A binder for this site on the DUF6922 domain-containing protein from the Parcubacteria group has two kinds of chemistry to satisfy. It must cover a largely helical patch of aromatic and aliphatic side chains, and it must accommodate neighboring lysines and asparagines, which need either water or a polar partner.

Target sequence: MSPLAKKSLFWDTNIDNIDLLKHKRYIIERILKFGTLTDYSWLSGMYSKDEIKEVIKRERSELDKKSLNFWLYIYNIV

Starting minibinder, 83 residues: QKKLKFKERLYDLAIVIQDYIEGDGEEPPKEAVEKTRKFFSSMSEEKIIEYLKEKVKKYLDRGIDDPEEFIDFAISKARELAQ

Structure prediction before any mutation:
Amino acid sequence: MSPLAKKSLFWDTNIDNIDLLKHKRYIIERILKFGTLTDYSWLSGMYSKDEIKEVIKRERSELDKKSLNFWLYIYNIV
Amino acid sequence: QKKLKFKERLYDLAIVIQDYIEGDGEEPPKEAVEKTRKFFSSMSEEKIIEYLKEKVKKYLDRGIDDPEEFIDFAISKARELAQ
């Protein structure tokens, strides 16, 4: 099942209006913050490692500080 | 940059896990980081892994669907980064 269908992840948006290209940053941030590891596995198959790293590295990332520190570690960014 | 040994990756992971459980996301003092590394330095990789799994299981089961999957994923990534 697509993570985009999960109301636990995308409670504030009509799923039919989510576009994989247009809303890439929103999707990546939401899954890194709230997703299970299965959701992350889907994400890593959908977007490249570089695309995900770029979202993590953004100065004004929407990730909370603890989640940011964790994903910086996972992607060896520091 | 030089690749770190797996044991050193586990030290860094321990610091990240500690922050995730009990911290506020702020950078810990260098002295606290060094004490953490020294604490683990006498332990085998297997003992460090057991310690981290126990800590996550005890303290993270409220915020994560499956704490054991979470820590297994993180350890697997630490091993990949050491290669």
């Amino acid at each position: 099942m697509s993570p985009l269908a999960k109301k636990s992840l995308f409670w504030d948006t009509n799923i039919d209006n989510i576009d994989l290209l247009k809303h890439k940053r929103y999707i990546i941030e939401r899954i890194l913050k709230f997703g299970t590891l299965t959701d992350y596995s889907w994400l890593s198959g959908m977007y490249s490692k570089d695309e995900i790293k770029e979202v993590i590295k953004r100065e004004r990332s929407e990730l909370d500080k603890k989640s940011l520190n964790f994903w910086l570690y996972i992607y060896n960014i520091v | 940059q030089k690749k770190l040994k797996f044991k050193e990756r586990l030290y860094d992971l321990a610091i990240v896990i500690q922050d995730y459980i009990e911290g506020d996301g702020e950078e810990p003092p260098k002295e606290a980081v060094e004490k953490t590394r020294k604490f683990f330095s006498s332990m085998s990789e297997e003992k460090i892994i057991e310690y981290l799994k126990e800590k996550v299981k005890k303290y993270l089961d409220r915020g994560i669907d499956d704490p054991e999957e979470f820590i297994d994923f993180a350890i697997s990534k630490a091993r990949e980064l050491a290669q």

All structures and binding effects described here are computed, not measured.

At the start, the binder's helix 1 lays Asp12, Leu13 and Val16 against target Tyr73, while Val16 and Tyr20 meet target Phe70. From helix 4, binder Phe73 reaches target Leu37, Tyr40, Phe70, Trp71 and Ile74. Polar contacts with target Lys65, Lys66, Asn69 and Asn76 complete the interface. Mutations always refer to the binder, and each mutant is made from the best design so far.

Applied to the starting design, Ile21Leu with Ala78Met is predicted to disfavor binding. Binder Ile21, in helix 1, has no steady target contact, and Ala78, in helix 4, only grazes target Tyr73. The mutant cannot be placed on the target with confidence, so its contacts are unknown. Methionine may be too long for a spot that holds a methyl group, but either mutation could be responsible.

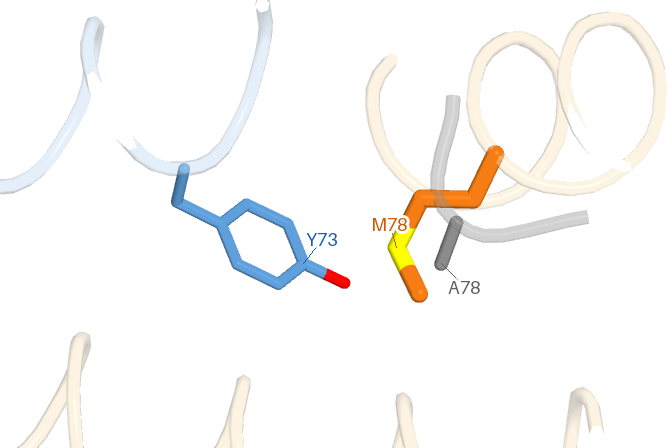
Ala78Met beside target Tyr73, overlaid on the earlier pose, with the old side chain gray, the new one orange and the target blue. In every panel, a dashed line is a polar contact in that particular model; the description keeps to bonds found in a majority of the models.

The mutant carrying Pro29Ser and Ala78Met has lower predicted affinity than the starting design. Binder Pro29 lies in a loop without lasting target contact, where serine would allow more backbone motion. Again no reliable complex emerges. The shared methionine draws suspicion, although a loosened loop could also contribute.

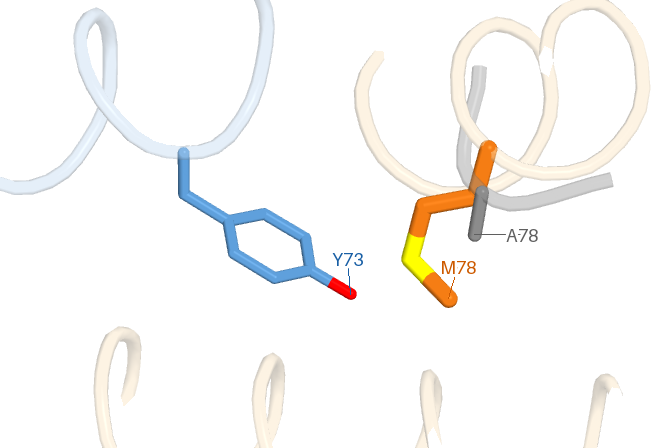
Ala78Met on the binder, shown with target Tyr73.

If you make Asp65Thr and Phe73Asp in the starting design, predicted binding goes down. Binder Asp65 is a loop residue that brushes target Thr36, whereas binder Phe73 fills the hydrophobic cluster around target Trp71. The new arrangement is uncertain, but replacing that ring with a short carboxylate probably sacrifices packing and puts a charge where it is costly to bury.

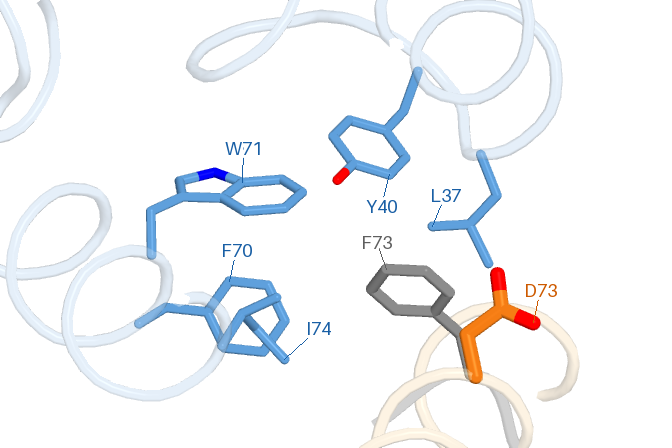
Phe73Asp overlaid on the earlier pose, among target Leu37, Tyr40, Phe70, Trp71 and Ile74.

The computed effect of Leu13Pro with Gly23Ser on the starting design's binding is unfavorable. Binder Leu13 rests against target Tyr73, and the loop backbone at Gly23 hydrogen-bonds to target Lys66. With no trustworthy pose for the mutant, two explanations remain open: proline may remove packing while distorting helix 1, and serine may resist a loop shape that glycine adopts easily.

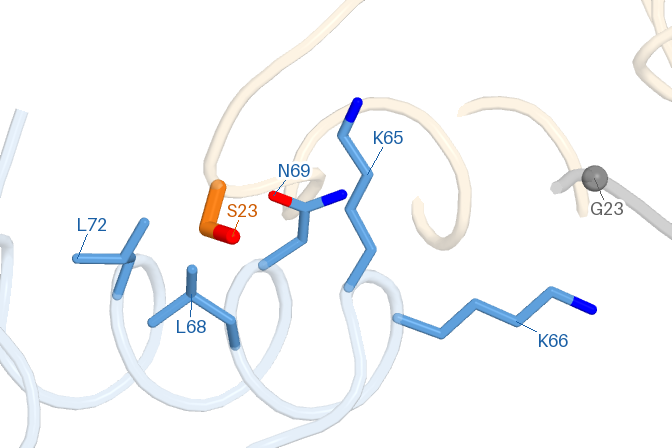
Gly23Ser superimposed on the earlier pose, near target Lys65, Lys66 and Asn69.

With Ile15Pro and Leu81Gln in place, modelled binding is about the same as for the starting design. Binder position 15, in helix 1, makes no steady target contact before or after. In helix 4, Gln81 keeps leucine's contact with target Asn76 and adds a hydrogen bond to the backbone of target Ile74. Binder Glu69 also comes to rest on target Leu37, but binder Arg9 loses its hydrogen bond to target Asn76. Gains and losses may cancel, and neither mutation is kept.

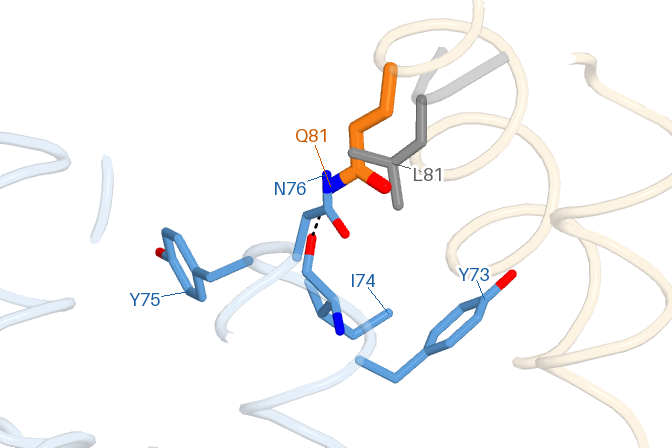
Leu81Gln beside target Tyr73, Ile74, Tyr75 and Asn76.

Next to the starting design, the mutant with Tyr20Phe and Leu81Asn is predicted to bind better. Binder Phe20 retains the packing against target Lys66 and Phe70 and the backbone hydrogen bond to Lys66, so the hydroxyl appears dispensable. Binder Asn81 stays against target Asn76 and gains a hydrogen bond to the backbone of target Ile74, while binder Glu69 picks up target Leu37.

An amide plausibly suits this polar edge better than leucine, and this time binder Arg9 keeps its bond to target Asn76. The two mutations are not tested apart, so they share the credit, and both are carried forward.

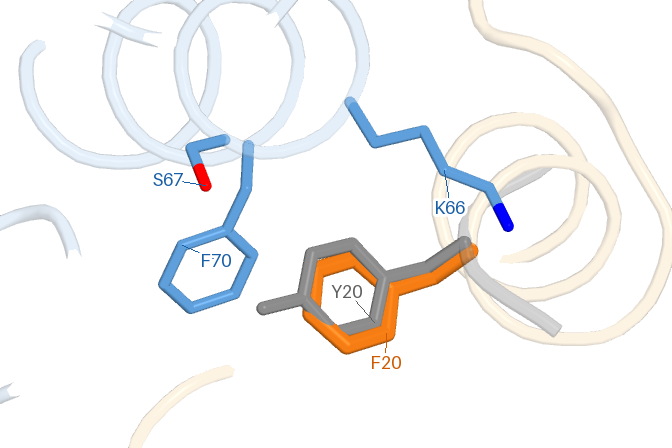
Tyr20Phe with target Lys66, Ser67 and Phe70.

Applied to this new best design, Lys2Ser with Ile21Glu is expected to disfavor binding strongly. Beforehand, binder Lys2, in the N-terminal loop, makes a backbone hydrogen bond to target Asn76, and binder Ile21 now lightly touches target Lys66. Glutamate might seem a good partner for that lysine, yet no dependable pose results. Such modest contacts do not explain so large a loss; the isoleucine may support the binder's own fold.

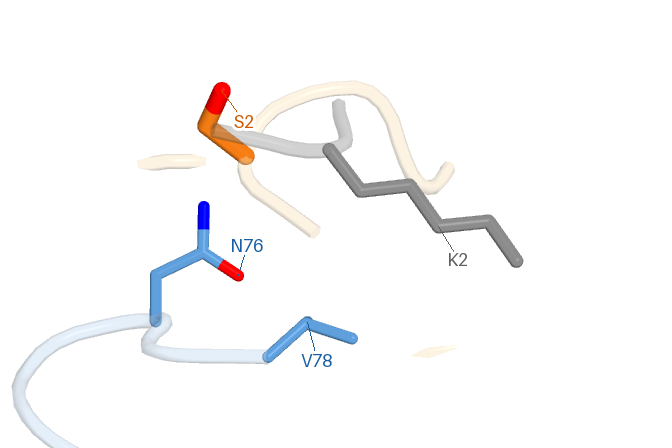
Lys2Ser overlaid on the earlier pose, near target Asn76 and Val78.

The mutant combining Ile21Trp and Ala78Tyr has far lower computed affinity than the best design so far. The original binder residues only skim target Lys66 and Tyr73, respectively. Large rings could in principle extend those contacts, but the mutant's placement is unresolved, and crowding at one or both positions is a reasonable inference.

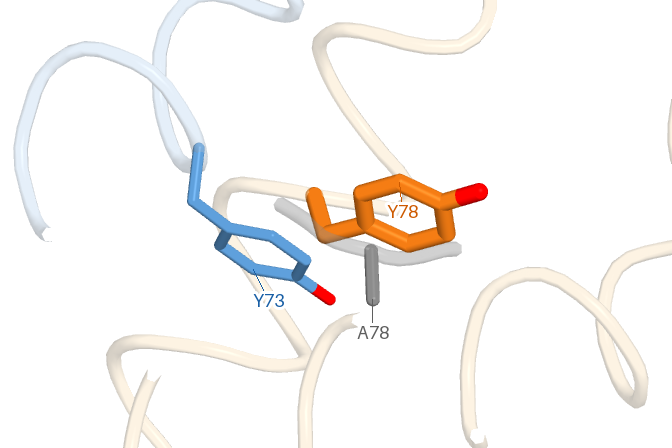
Ala78Tyr laid onto the earlier pose, next to target Tyr73.

If you make Arg9Gln and Leu13Ala, predicted binding falls far below that of the best design so far. Both binder residues engage target Tyr73 from helix 1, Arg9 through a backbone hydrogen bond and Leu13 through packing, and Arg9 also bonds to target Asn76. The new contacts cannot be read reliably. Glutamine may lack the necessary reach, and alanine would cover less of the ring.

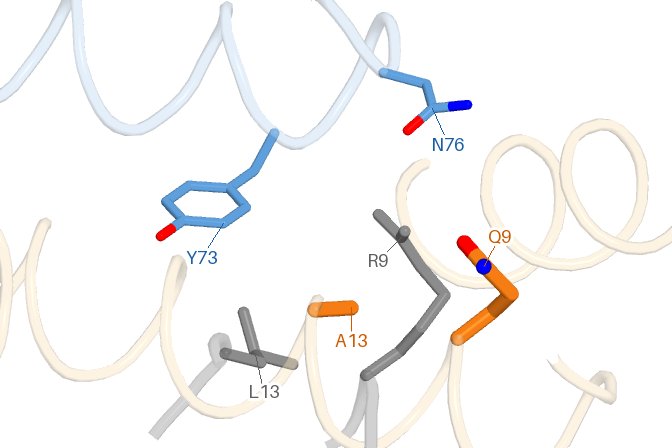
Arg9Gln and Leu13Ala with target Tyr73 and Asn76.

The modelled effect of Asp19Gln with Gly25Trp on the best design so far is highly unfavorable. Target Asn69 normally hydrogen-bonds to both binder Asp19, in helix 1, and the loop backbone at Gly25. This mutant alters both partners and has no convincing pose. The loop may be unable to hold its shape with tryptophan, though the glutamine could matter too.

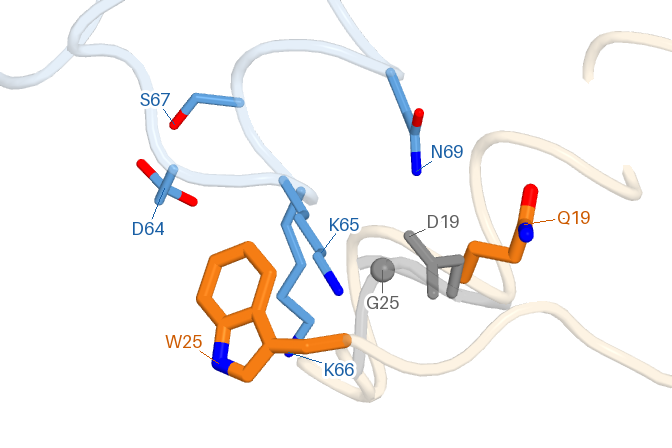
Gly25Trp and Asp19Gln overlaid on the earlier pose, near target Lys65, Lys66 and Asn69.

With Asp19Gln and Phe73Val in place, binding is predicted to be much weaker than for the best design so far. The binder's hydrogen bond to target Asn69 is again at risk, and no credible complex is found. Valine is hydrophobic but probably too short to span the cluster from target Leu37 to Ile74 as phenylalanine does.

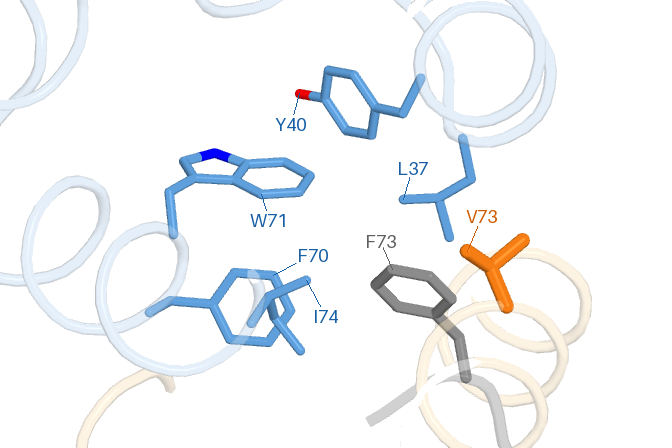
Phe73Val among target Leu37, Tyr40, Phe70, Trp71 and Ile74.

Next to the best design so far, the mutant with Asp19Glu and Glu69Gln is expected to bind worse. Binder Gln69, in helix 4, still lies against target Leu37. Binder Glu19, however, gives up the hydrogen bond to target Asn69 and only brushes that residue and Lys66. Backbone hydrogen bonds from binder Phe20 to target Lys66 and from binder Gly25 to target Asn69 also disappear. Since position 19 keeps its charge, the extra length may be what upsets this network.

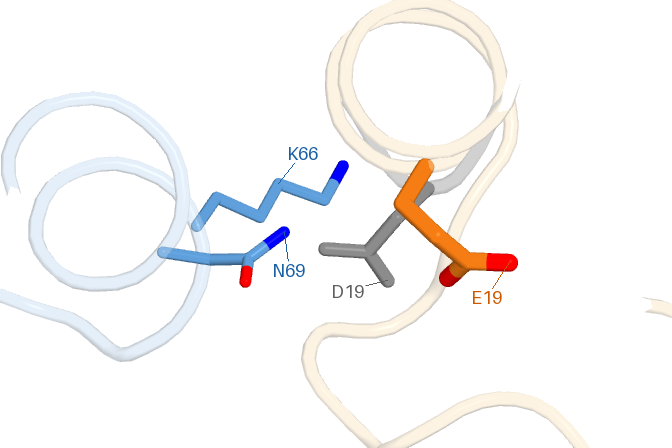
Asp19Glu beside target Lys66 and Asn69.

Applied to the best design so far, Asp19Leu with Glu69Trp heavily disfavors predicted binding. Leucine's side chain cannot reproduce the aspartate's hydrogen bond to target Asn69. Tryptophan offers target Leu37 more hydrophobic surface than glutamate does, but may not fit. Both readings are tentative because the mutant has no well-defined position on the target.

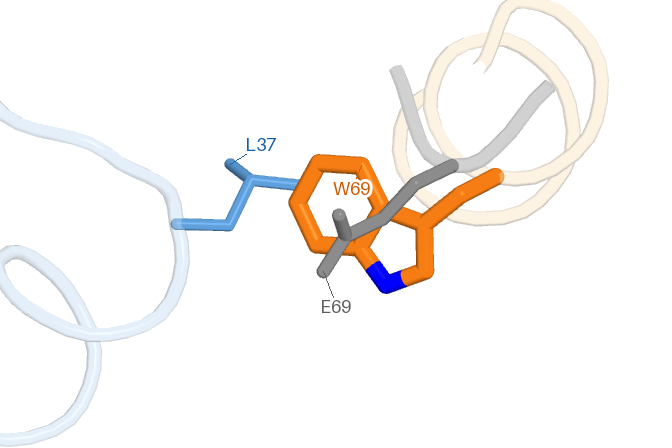
Glu69Trp superimposed on the earlier pose, beside target Leu37.

The mutant bearing Phe20Ala and Phe73His has much lower predicted affinity than the best design so far. Both original binder rings contact target Phe70, from different helices. Alanine removes one, and histidine makes the other smaller and more polar. The resulting geometry is uncertain, but reduced coverage of the hydrophobic patch is a likely cause.

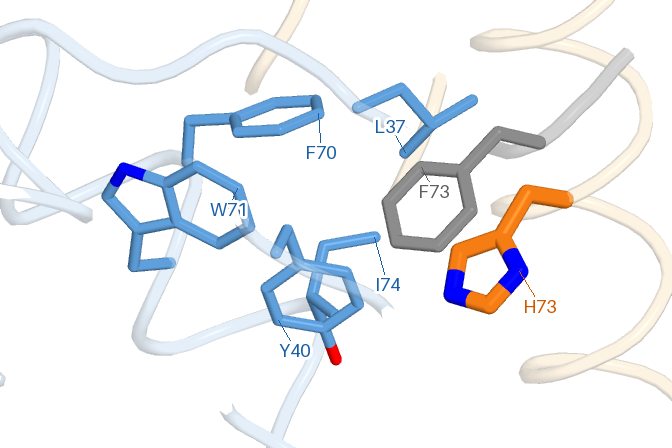
Phe73His with target Leu37, Tyr40, Phe70, Trp71 and Ile74.

If you make Asp12Val and Ile64Ser in the best design so far, predicted binding goes up. Binder Val12 sits against target Tyr73 as aspartate did, presumably giving the ring a more suitable, nonpolar neighbor. Binder Ser64 grazes target Thr36, where isoleucine had no steady contact. Next along that loop, Asp65 now packs against target Thr36 and hydrogen-bonds to the backbone of target Leu37, while binder Glu69 loses its Leu37 contact. The gain could come from either site, and both mutations are kept.

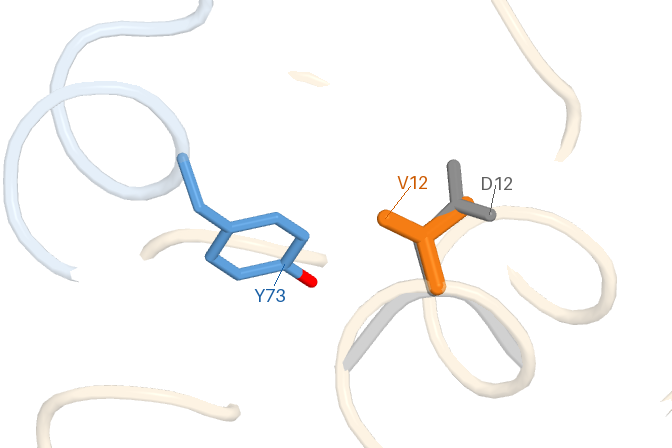
Asp12Val next to target Tyr73.

The computed effect of Phe73Tyr with Ala78Met on this updated design is very unfavorable. One mutation adds a hydroxyl to the binder ring facing target Tyr40 and Trp71, and the other lengthens a side chain that just reaches target Tyr73. No reliable pose is available. Methionine has accompanied losses before, so this result says little about the tyrosine alone.

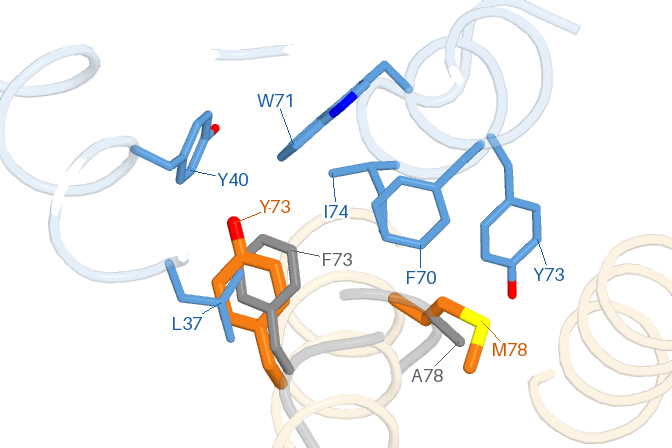
Phe73Tyr and Ala78Met overlaid on the earlier pose, with target Leu37, Tyr40, Phe70, Trp71, Tyr73 and Ile74.

With Ile17Leu and Ala78Met in place, modelled binding is far weaker than for the best design so far. Binder Ile17, in helix 1, has no persistent target contact, and binder Ala78 has very little. The mutant's placement is unclear, and those contacts do not account for the drop. Disturbed packing within the binder is one possibility.

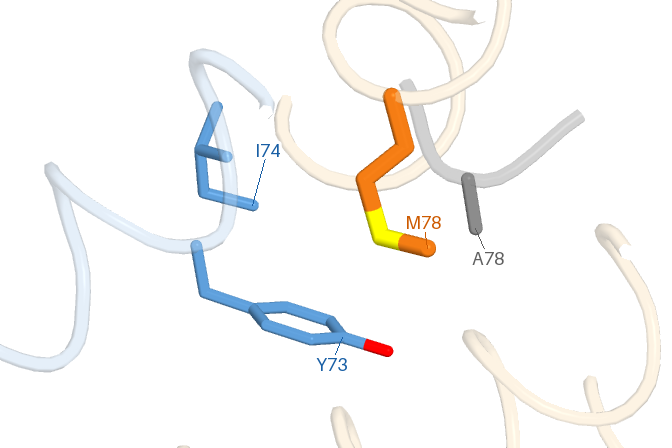
Ala78Met near target Tyr73 and Ile74.

Next to the best design so far, the mutant with Ile21Leu and Ala78Met is predicted to bind much worse. This pair, tried earlier on the starting design, replaces binder residues that scarcely reach target Lys66 and Tyr73, and again leaves the complex unresolved. Improvements elsewhere evidently do not make it tolerable.

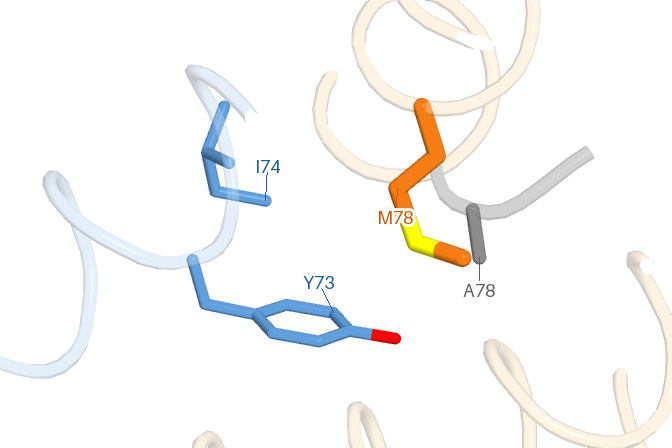
Ala78Met shown with target Tyr73 and Ile74.

Applied to the best design so far, Phe73Tyr with Ile75Val is predicted to favor binding strongly. Binder Tyr73 keeps the ring's contacts with target Leu37, Tyr40, Trp71 and Ile74, though not Phe70. Binder position 75, also in helix 4, has no steady target contact in either form. Nearby, binder Arg62 gains a hydrogen bond to target Tyr40, and binder Asp65 adds packing against target Leu37.

Tyrosine preserves a full-sized aromatic ring, and the smaller valine may let helix 4 and the preceding loop settle differently. Neither can take sole credit, but the contrast with the earlier Phe73Tyr mutant adds to the suspicion against Ala78Met. Both mutations are retained.

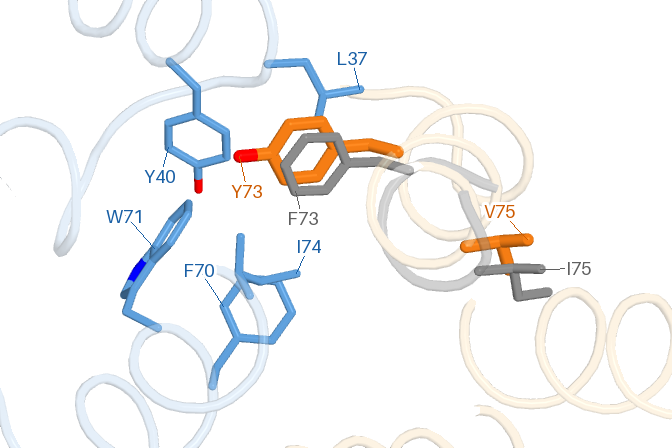
Phe73Tyr and Ile75Val with target Leu37, Tyr40, Phe70, Trp71 and Ile74.

The best design overall carries Asp12Val, Tyr20Phe, Ile64Ser, Phe73Tyr, Ile75Val and Leu81Asn. It has a confidently modelled interface and is predicted to bind far better than the starting design.

Final sequence: QKKLKFKERLYVLAIVIQDFIEGDGEEPPKEAVEKTRKFFSSMSEEKIIEYLKEKVKKYLDRGSDDPEEFIDYAVSKARENAQ

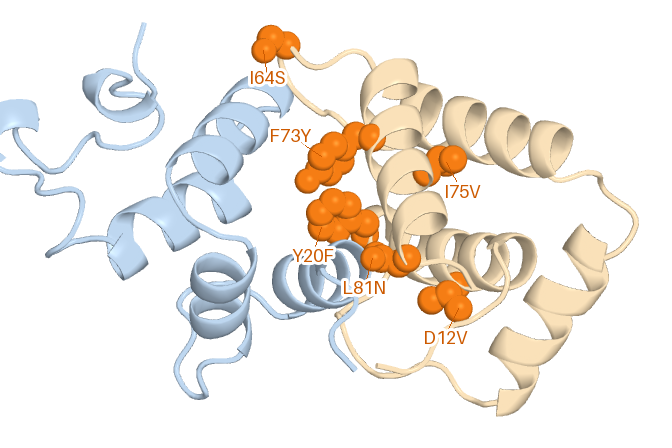
The whole final complex, with the target pale blue, the binder pale orange and the side chains that differ from the start as orange spheres.

The predictions favor a binder that covers the target's hydrophobic patch from two helices. Binder position 73 is best served by a six-membered aromatic ring against target Leu37, Tyr40, Trp71 and Ile74, with tyrosine in the best design. Nonpolar binder residues at 12, 13 and 16 cover target Tyr73. Binder Val16, Phe20 and Phe70 meet target Phe70, and binder Lys77 lies against target Ile74.

Around that patch, the predictions favor well-placed polar groups. At one edge, binder Arg9 bonds to target Asn76, and binder Asn81 to the backbone of target Ile74. At another, binder Arg62 and Asp65 engage target Tyr40 and the Leu37 backbone. Binder Gly23 and Gly25 offer backbone bonds to target Lys66 and Asn69, and binder Glu26 forms a salt bridge with target Lys65. Aspartate remains the safest choice at binder position 19, although its bond to target Asn69 is not among the final contacts.

The predictions argue against aspartate, valine or histidine at binder position 73, against trimming binder Arg9, Leu13 or Phe20, and against replacing those loop glycines. Every mutant that enlarges binder Ala78 or replaces Ile21 also fares worse, so a position with little target contact is not necessarily free to change. Because all mutations come in pairs, each of these single-position preferences remains an inference.